Engineer: The target is a DnaD domain-containing protein from Bacillales, and the site is a mostly helical surface. The binder is a nanobody, numbered sequentially rather than by an antibody scheme.

Target: MKENNKNRTVQGETPEERFKELHGTTIEEWHEQQFKAKTGMSSEEWYINKVKSSTPIDFIEEHYGIITEDDRKLIKDLQTMGLNDEVIYVLLDYENIFSSIGRVHLLVKEMGEHWLKENINTIEKAIAYVKEQQRKERASNASILKLDTLK

Starting binder: QVQLQESGGGLVQPGSSLRLSCAASGFLFALTNMHWVRQAPGKGPEWVSIILGVSGLTNYATSVKGRFSISRDNPSKTLYLQMNSLRPEDSAVYYCARGNPDSTDSVETLDAVDYRGQGTQVTVSS

A model of the two together, with the target as the first chain:
């Protein structure tokens, strides 16, 4: 059961329950609907379009403000490996490439090789892979989340 | 792989402002709901705020509503918490926290968080 007992009104319903009664959706569903009505696309479709209209260089410049020669070499190495630019964009967004040390770039290259082996060759597959890794991390991190600090 | 690194905490007087930052990596930040949670010494954790991924919709715990503002910069994968009109009861370790990748449930609870950083200390002296 969803834990909606918190913040109950004097009438005995949560704001979330009231919202759903009024609008026929959860708050999250309503906002996704509003976003789709405003933009014509879901949040994931919006992200896919952003990636398709961008380059890996654009990602690095947006995220770090400047692109280094090492960053250019990283992108070139990933391309030479066989990854297309759209997948490289998502890989860079997923991994932390910040570093003046080469070790972080090595980890990104290792993930790139893994994505090739797993046939992660589209944006949709890359997003699905990352979401699945987060689900696995949540399951394996249950002891961290169960520390009294978060319950 | 997942990294959330908070910064910007400190010792301040009541009524002051602070801005917390959180650098994120290891997940698709732009598609992920992000939270702030806090924990005062000897107390249980308290959910503070959420910002949704692409839409950027925000919400807050009643104890901070009107004083705190959450924001995000998706290109830089950075989450922020602007804290105004700080009170002694706001003293806590503040954690940047990642939301569940499935967005099907209420997200204004501690149960919606699946990873947190190491935290940054905020102390509001009386």
């Amino acid at each position: 059961m969803k834990e909606n007992n918190k913040n109950r009104t004097v009438q005995g319903e949560t704001p979330e329950e009231r919202f759903k009664e009024l609008h026929g959706t959860t708050i999250e569903e309503w906002h996704e609907q509003q976003f789709k009505a405003k933009t014509g696309m879901s949040s994931e479709e919006w992200y896919i379009n952003k990636v398709k209209s961008s380059t890996p260089i654009d990602f690095i410049e947006e995220h770090y403000g400047i692109i280094t020669e090492d960053d250019r070499k990283l992108i070139k190495d990933l391309q030479t490996m066989g990854l297309n630019d759209e997948v490289i964009y998502v890989l860079l967004d997923y991994e932390n490439i910040f570093s003046s040390i080469g070790r972080v770039h090595l980890l990104v290259k290792e993930m790139g090789e893994h994505w090739l082996k797993e046939n992660i060759n589209t944006i949709e597959k890359a997003i699905a892979y990352v979401k699945e890794q987060q689900r696995k991390e949540r399951a394996s991190n249950a002891s961290i989340l169960k520390l009294d600090t978060l319950k | 792989q997942v990294q959330l690194q908070e910064s910007g905490g400190g010792l301040v007087q009541p009524g002051s402002s602070l801005r917390l930052s959180c650098a994120a990596s290891g997940f698709l930040f732009a598609l992920t709901n992000m939270h702030w949670v806090r924990q005062a010494p000897g107390k249980g954790p308290e959910w503070v705020s959420i910002i949704l991924g692409v839409s950027g919709l925000t919400n807050y715990a009643t104890s901070v509503k009107g004083r705190f503002s959450i924001s995000r910069d998706n290109p830089s994968k950075t989450l922020y918490l602007q804290m105004n009109s700080l009170r002694p009861e706001d003293s806590a370790v503040y954690y940047c926290a990642r939301g569940n990748p499935d967005s099907t449930d209420s997200v204004e609870t501690l149960d919606a968080v699946d990873y947190r950083g190491q935290g940054t200390q905020v102390t509001v002296s009386s």

How are the designs judged?

Analyst: Structures and binding changes alike are computed predictions, not laboratory measurements. Each design is compared with the parent sequence, the best one so far.

Engineer: Does S103G, in CDR3, disrupt the binder's association with the target?

Analyst: No, it is predicted to promote association, and it enters the parent sequence. S103 only grazes target E28, and glycine makes no lasting contact. Elsewhere, binder Q39 and K77 settle against target L150 and D93, while binder N100 leaves target R138. Glycine's backbone freedom may help the loop fit.

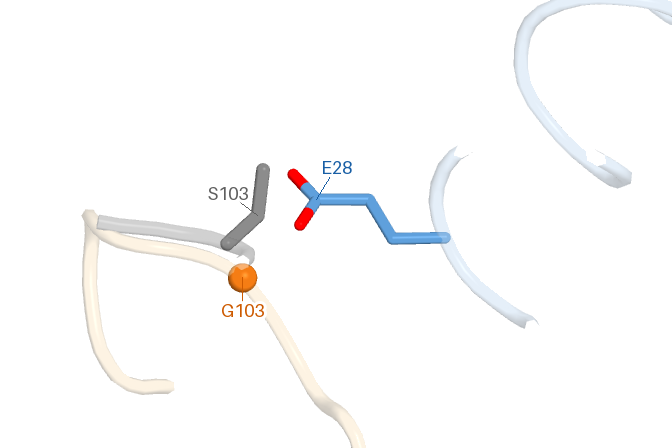
S103G beside target E28, with the old side chain gray, the new one orange and target residues blue. Only one of the repeated predictions is pictured each time, with dashes for its possible hydrogen bonds; the text goes by what most predictions agree on, which may be fewer bonds.

Engineer: Do D102Y and Y115W, both in CDR3, make the binder stick better?

Analyst: No, predicted binding is far worse. Tyrosine cannot keep D102's salt bridge to target R135, whereas Y115 has no stable contact to lose. That makes D102Y the likelier cause, but the edits come together and the binder cannot be placed reliably.

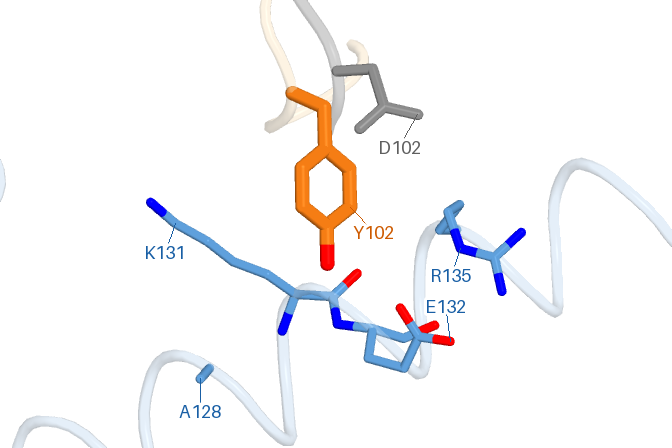
D102Y with target K131, E132 and R135.

Engineer: Do D102Q and T109Y, in the same loop, make it stickier?

Analyst: No, it is predicted to be much less sticky. Glutamine removes the negative charge facing target R135, and tyrosine adds bulk where T109 makes no regular contact. The modelled placement is too uncertain to show what either new residue does.

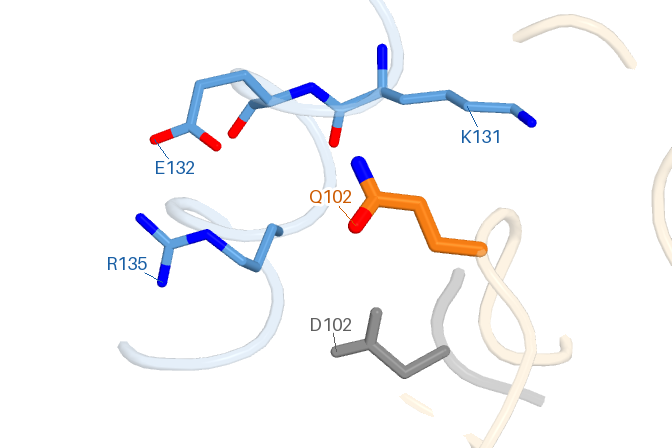
D102Q with target K131, E132 and R135.

Engineer: Does P101Y disrupt association?

Analyst: Yes, severely, according to the prediction. In CDR3, P101 rests against target Q134, and with tyrosine no dependable arrangement emerges. Proline's compact ring restricts the backbone, so it may hold the neighboring D102 in position.

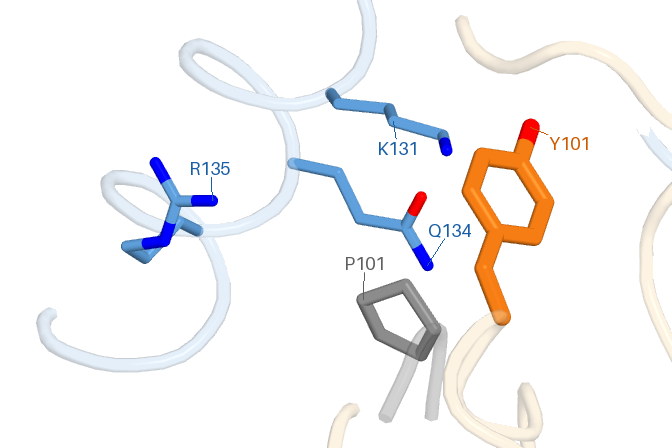
P101Y with target K131, Q134 and R135.

Engineer: Does T109S improve binding?

Analyst: No, predicted binding stays roughly where it is, and the parent sequence stands. Neither threonine nor the smaller serine touches the target consistently. Binder N33 gains a hydrogen bond to target E28, while binder Q39 loses its contact with target L150.

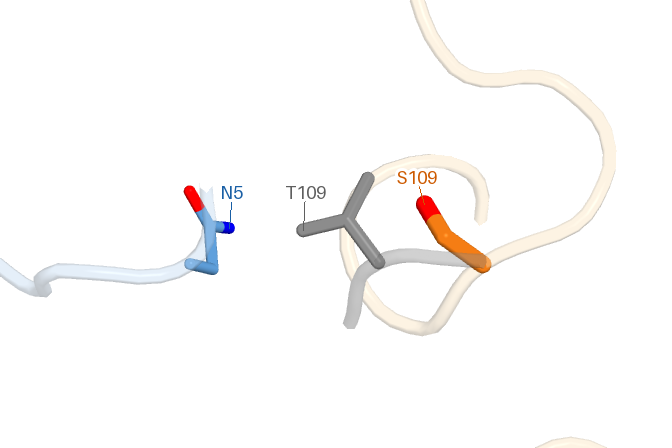
T109S with target N5.

Engineer: Is the binder stickier with P101D and T109P?

Analyst: No, it is expected to be far less sticky, and its placement is unreliable. The proline against target Q134 disappears, and another appears at a position without a stable contact. Either edit could distort CDR3, though both designs that replace P101 fare badly.

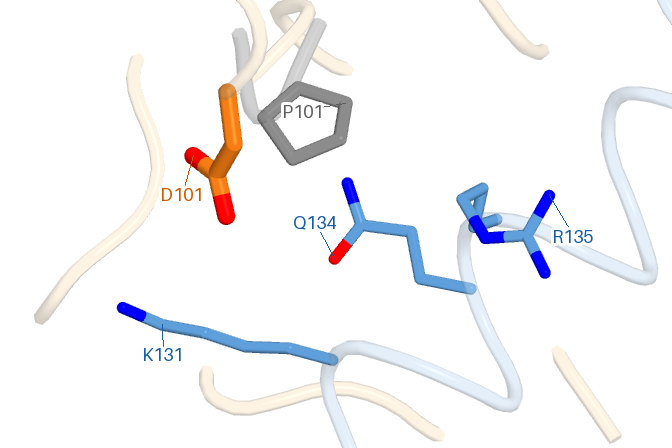
P101D with target K131, Q134 and R135.

Engineer: Do V107S and T109S, in CDR3, disrupt association?

Analyst: No, modelled association is promoted, and both join the parent sequence. V107 has no persistent contact, but S107 lies against target E28. S109 brushes target E16, which also gains a hydrogen bond from the backbone of binder E108. Small polar residues may suit this acidic patch. Since T109S alone changes little, V107S probably matters, by itself or through the pairing.

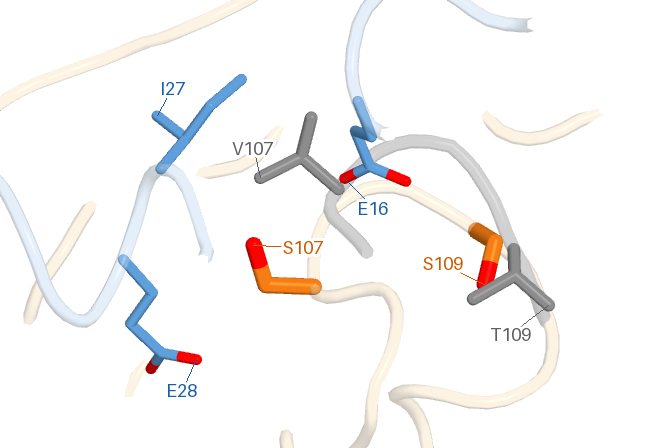
V107S and T109S with target E16, I27 and E28, the old binder laid onto the new pose.

Engineer: Does V54N, in CDR2, make the binder stick better?

Analyst: No, it makes predicted binding much worse. V54 nestles against target F35, S43 and W46. Asparagine keeps only S43, and the binder shifts. A polar amide is probably a poor match for those aromatic rings.

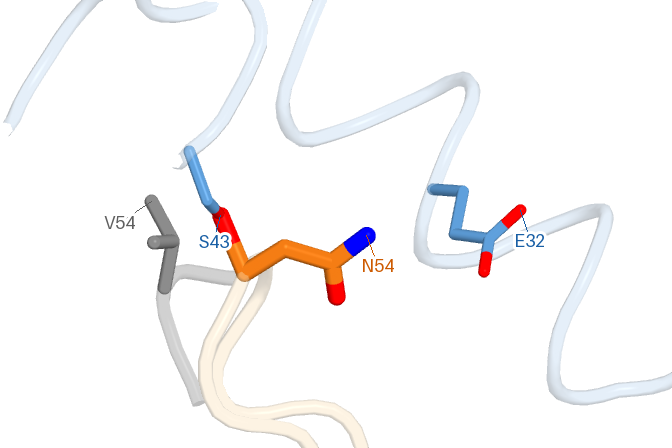
V54N with target E32 and S43, the old binder laid onto the new pose.

Engineer: Does L52Y, also in CDR2, make it stickier?

Analyst: Yes, far stickier in the prediction, and the parent sequence takes it up. Leucine contacts target H31, while tyrosine reaches both H31 and E28. A ring with a polar tip plausibly suits that pair. Binder L28 also gains contact with target Y47, and the backbone of binder T104 hydrogen-bonds to target E28, although binder E108 loses its packing against target E16.

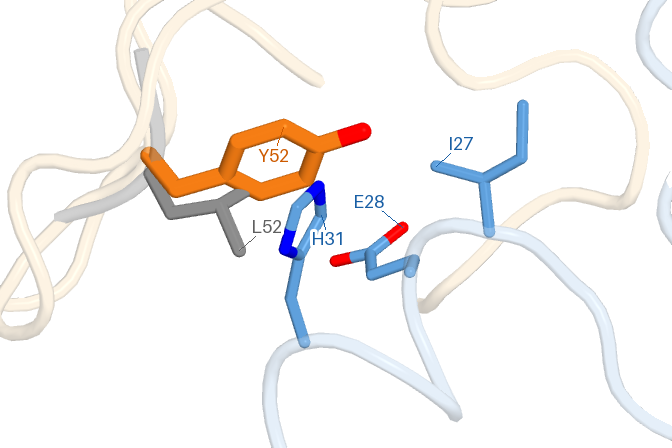
L52Y with target I27, E28 and H31.

Engineer: Does D102L disrupt association?

Analyst: Yes, computed association is badly disrupted. The salt bridge to target R135 gives way to glancing contacts with target E28 and K131, and binder Y52 and T104 both lose their hold on E28. Leucine is close to aspartate in shape but nonpolar, which points to the lost charge.

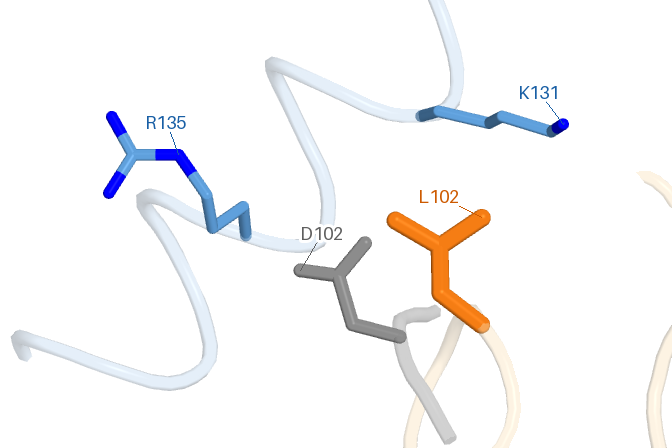
D102L with target K131 and R135.

Engineer: Does T104R, in CDR3, improve binding?

Analyst: No, predicted binding is worse. T104's backbone hydrogen bond to target E28 is lost, and arginine only skims target T26 and E28. No salt bridge forms despite the opposite charges, perhaps because the long side chain fits poorly here.

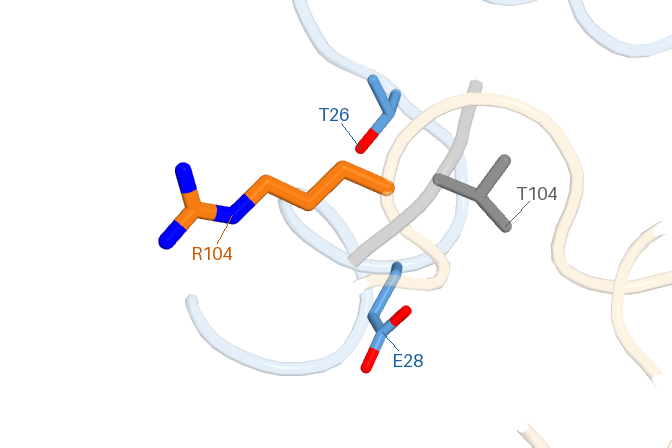
T104R with target T26 and E28.

Engineer: Does D102Q alone make the binder stickier?

Analyst: No, it is modelled as far less sticky. The salt bridge goes, leaving faint contacts with target R135 and R138. Binder L28 and L31 also lose contact with target V90 and I127, respectively. Glutamine can still form hydrogen bonds, so polarity without charge appears insufficient.

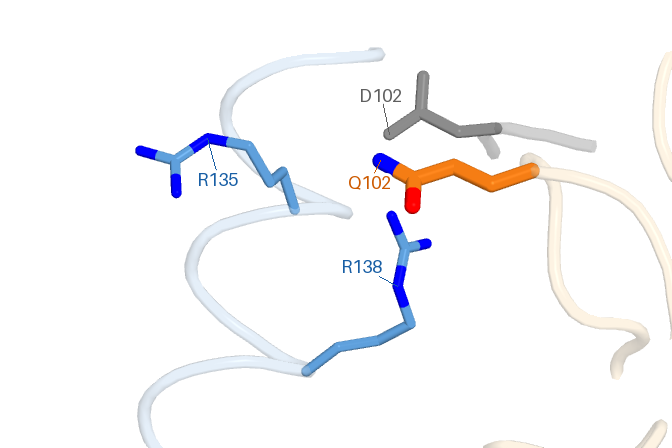
D102Q with target R135 and R138.

Engineer: Does R98Q, at the start of CDR3, disrupt association?

Analyst: Yes, the predicted disruption is large. R98 lies against target Q134 and forms a salt bridge with target E137. Glutamine keeps Q134 and adds a hydrogen bond to it, but loses E137. A new salt bridge between binder D114 and target R138 apparently cannot compensate.

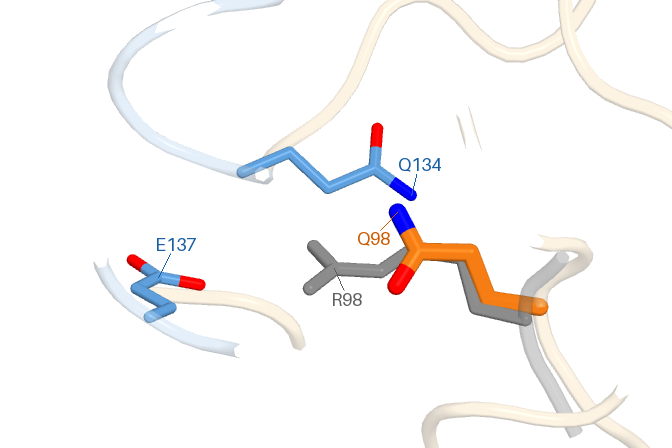
R98Q with target Q134 and E137.

Engineer: Do V54W in CDR2 and G103K in CDR3 make the binder stick better?

Analyst: No, computed binding is far worse. Tryptophan keeps target F35 and S43 but trades W46 for E32. Lysine loses glycine's light touch on target E28, and binder T104's backbone hydrogen bond moves from E28 to target T26. Bulk at either position could be responsible.

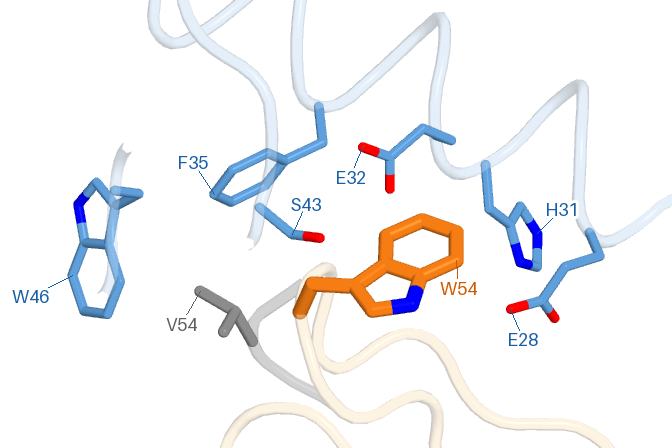
V54W with target E32, F35, S43 and W46.

Engineer: Do E108N and D114E, both in CDR3, make it stickier?

Analyst: No, it is predicted to be less sticky. Asparagine removes a like charge near target E16, but loses E108's backbone hydrogen bond to that residue and its contact with target I27. The longer E114 keeps target R138 while exchanging Q134 for N141 and I144. The binder shifts, and neither edit can be singled out.

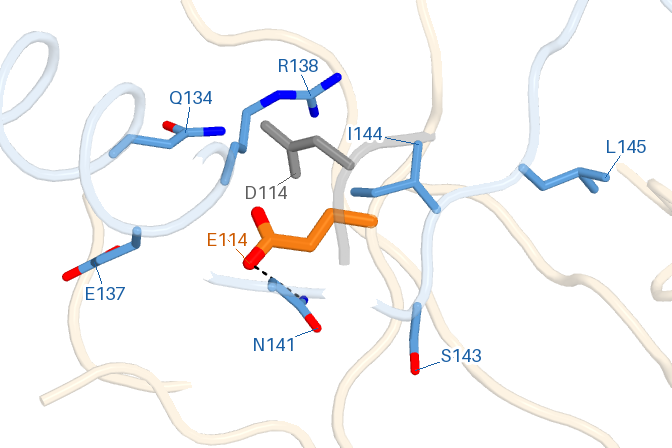
D114E with target Q134, R138, N141 and I144.

Engineer: Which design is best overall?

Analyst: The one carrying L52Y, S103G, V107S and T109S. It is predicted to bind far better than the starting binder, and its interface is modelled with confidence.

Final binder: QVQLQESGGGLVQPGSSLRLSCAASGFLFALTNMHWVRQAPGKGPEWVSIIYGVSGLTNYATSVKGRFSISRDNPSKTLYLQMNSLRPEDSAVYYCARGNPDGTDSSESLDAVDYRGQGTQVTVSS

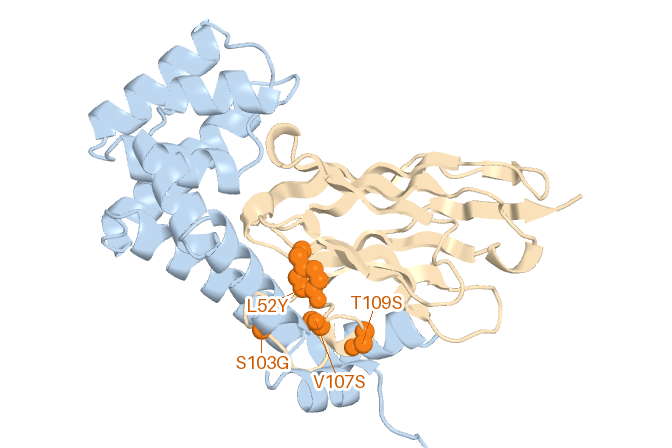
The final complex, with the target pale blue, the binder pale orange and side chains that differ from the start as orange spheres.

Engineer: What does this target want from a binder?

Analyst: The predictions favor matched charges in CDR3, with binder R98 facing target E137 and binder D102 facing target R135, and a proline between them at 101. In CDR2 they favor a compact hydrophobic residue at 54, against target F35 and W46, and tyrosine at 52, across target E28 and H31. In CDR1, L28 and L31 cover a largely hydrophobic target patch around Y47 and I127, though no edit tests them.

Small residues appear to suit binder positions 103, 104 and 107, where the final model includes backbone hydrogen bonds to target E28 and E16. The predictions argue against neutralizing binder R98 or D102, replacing P101, making position 54 polar, or putting long basic side chains near target E28 simply because it is acidic.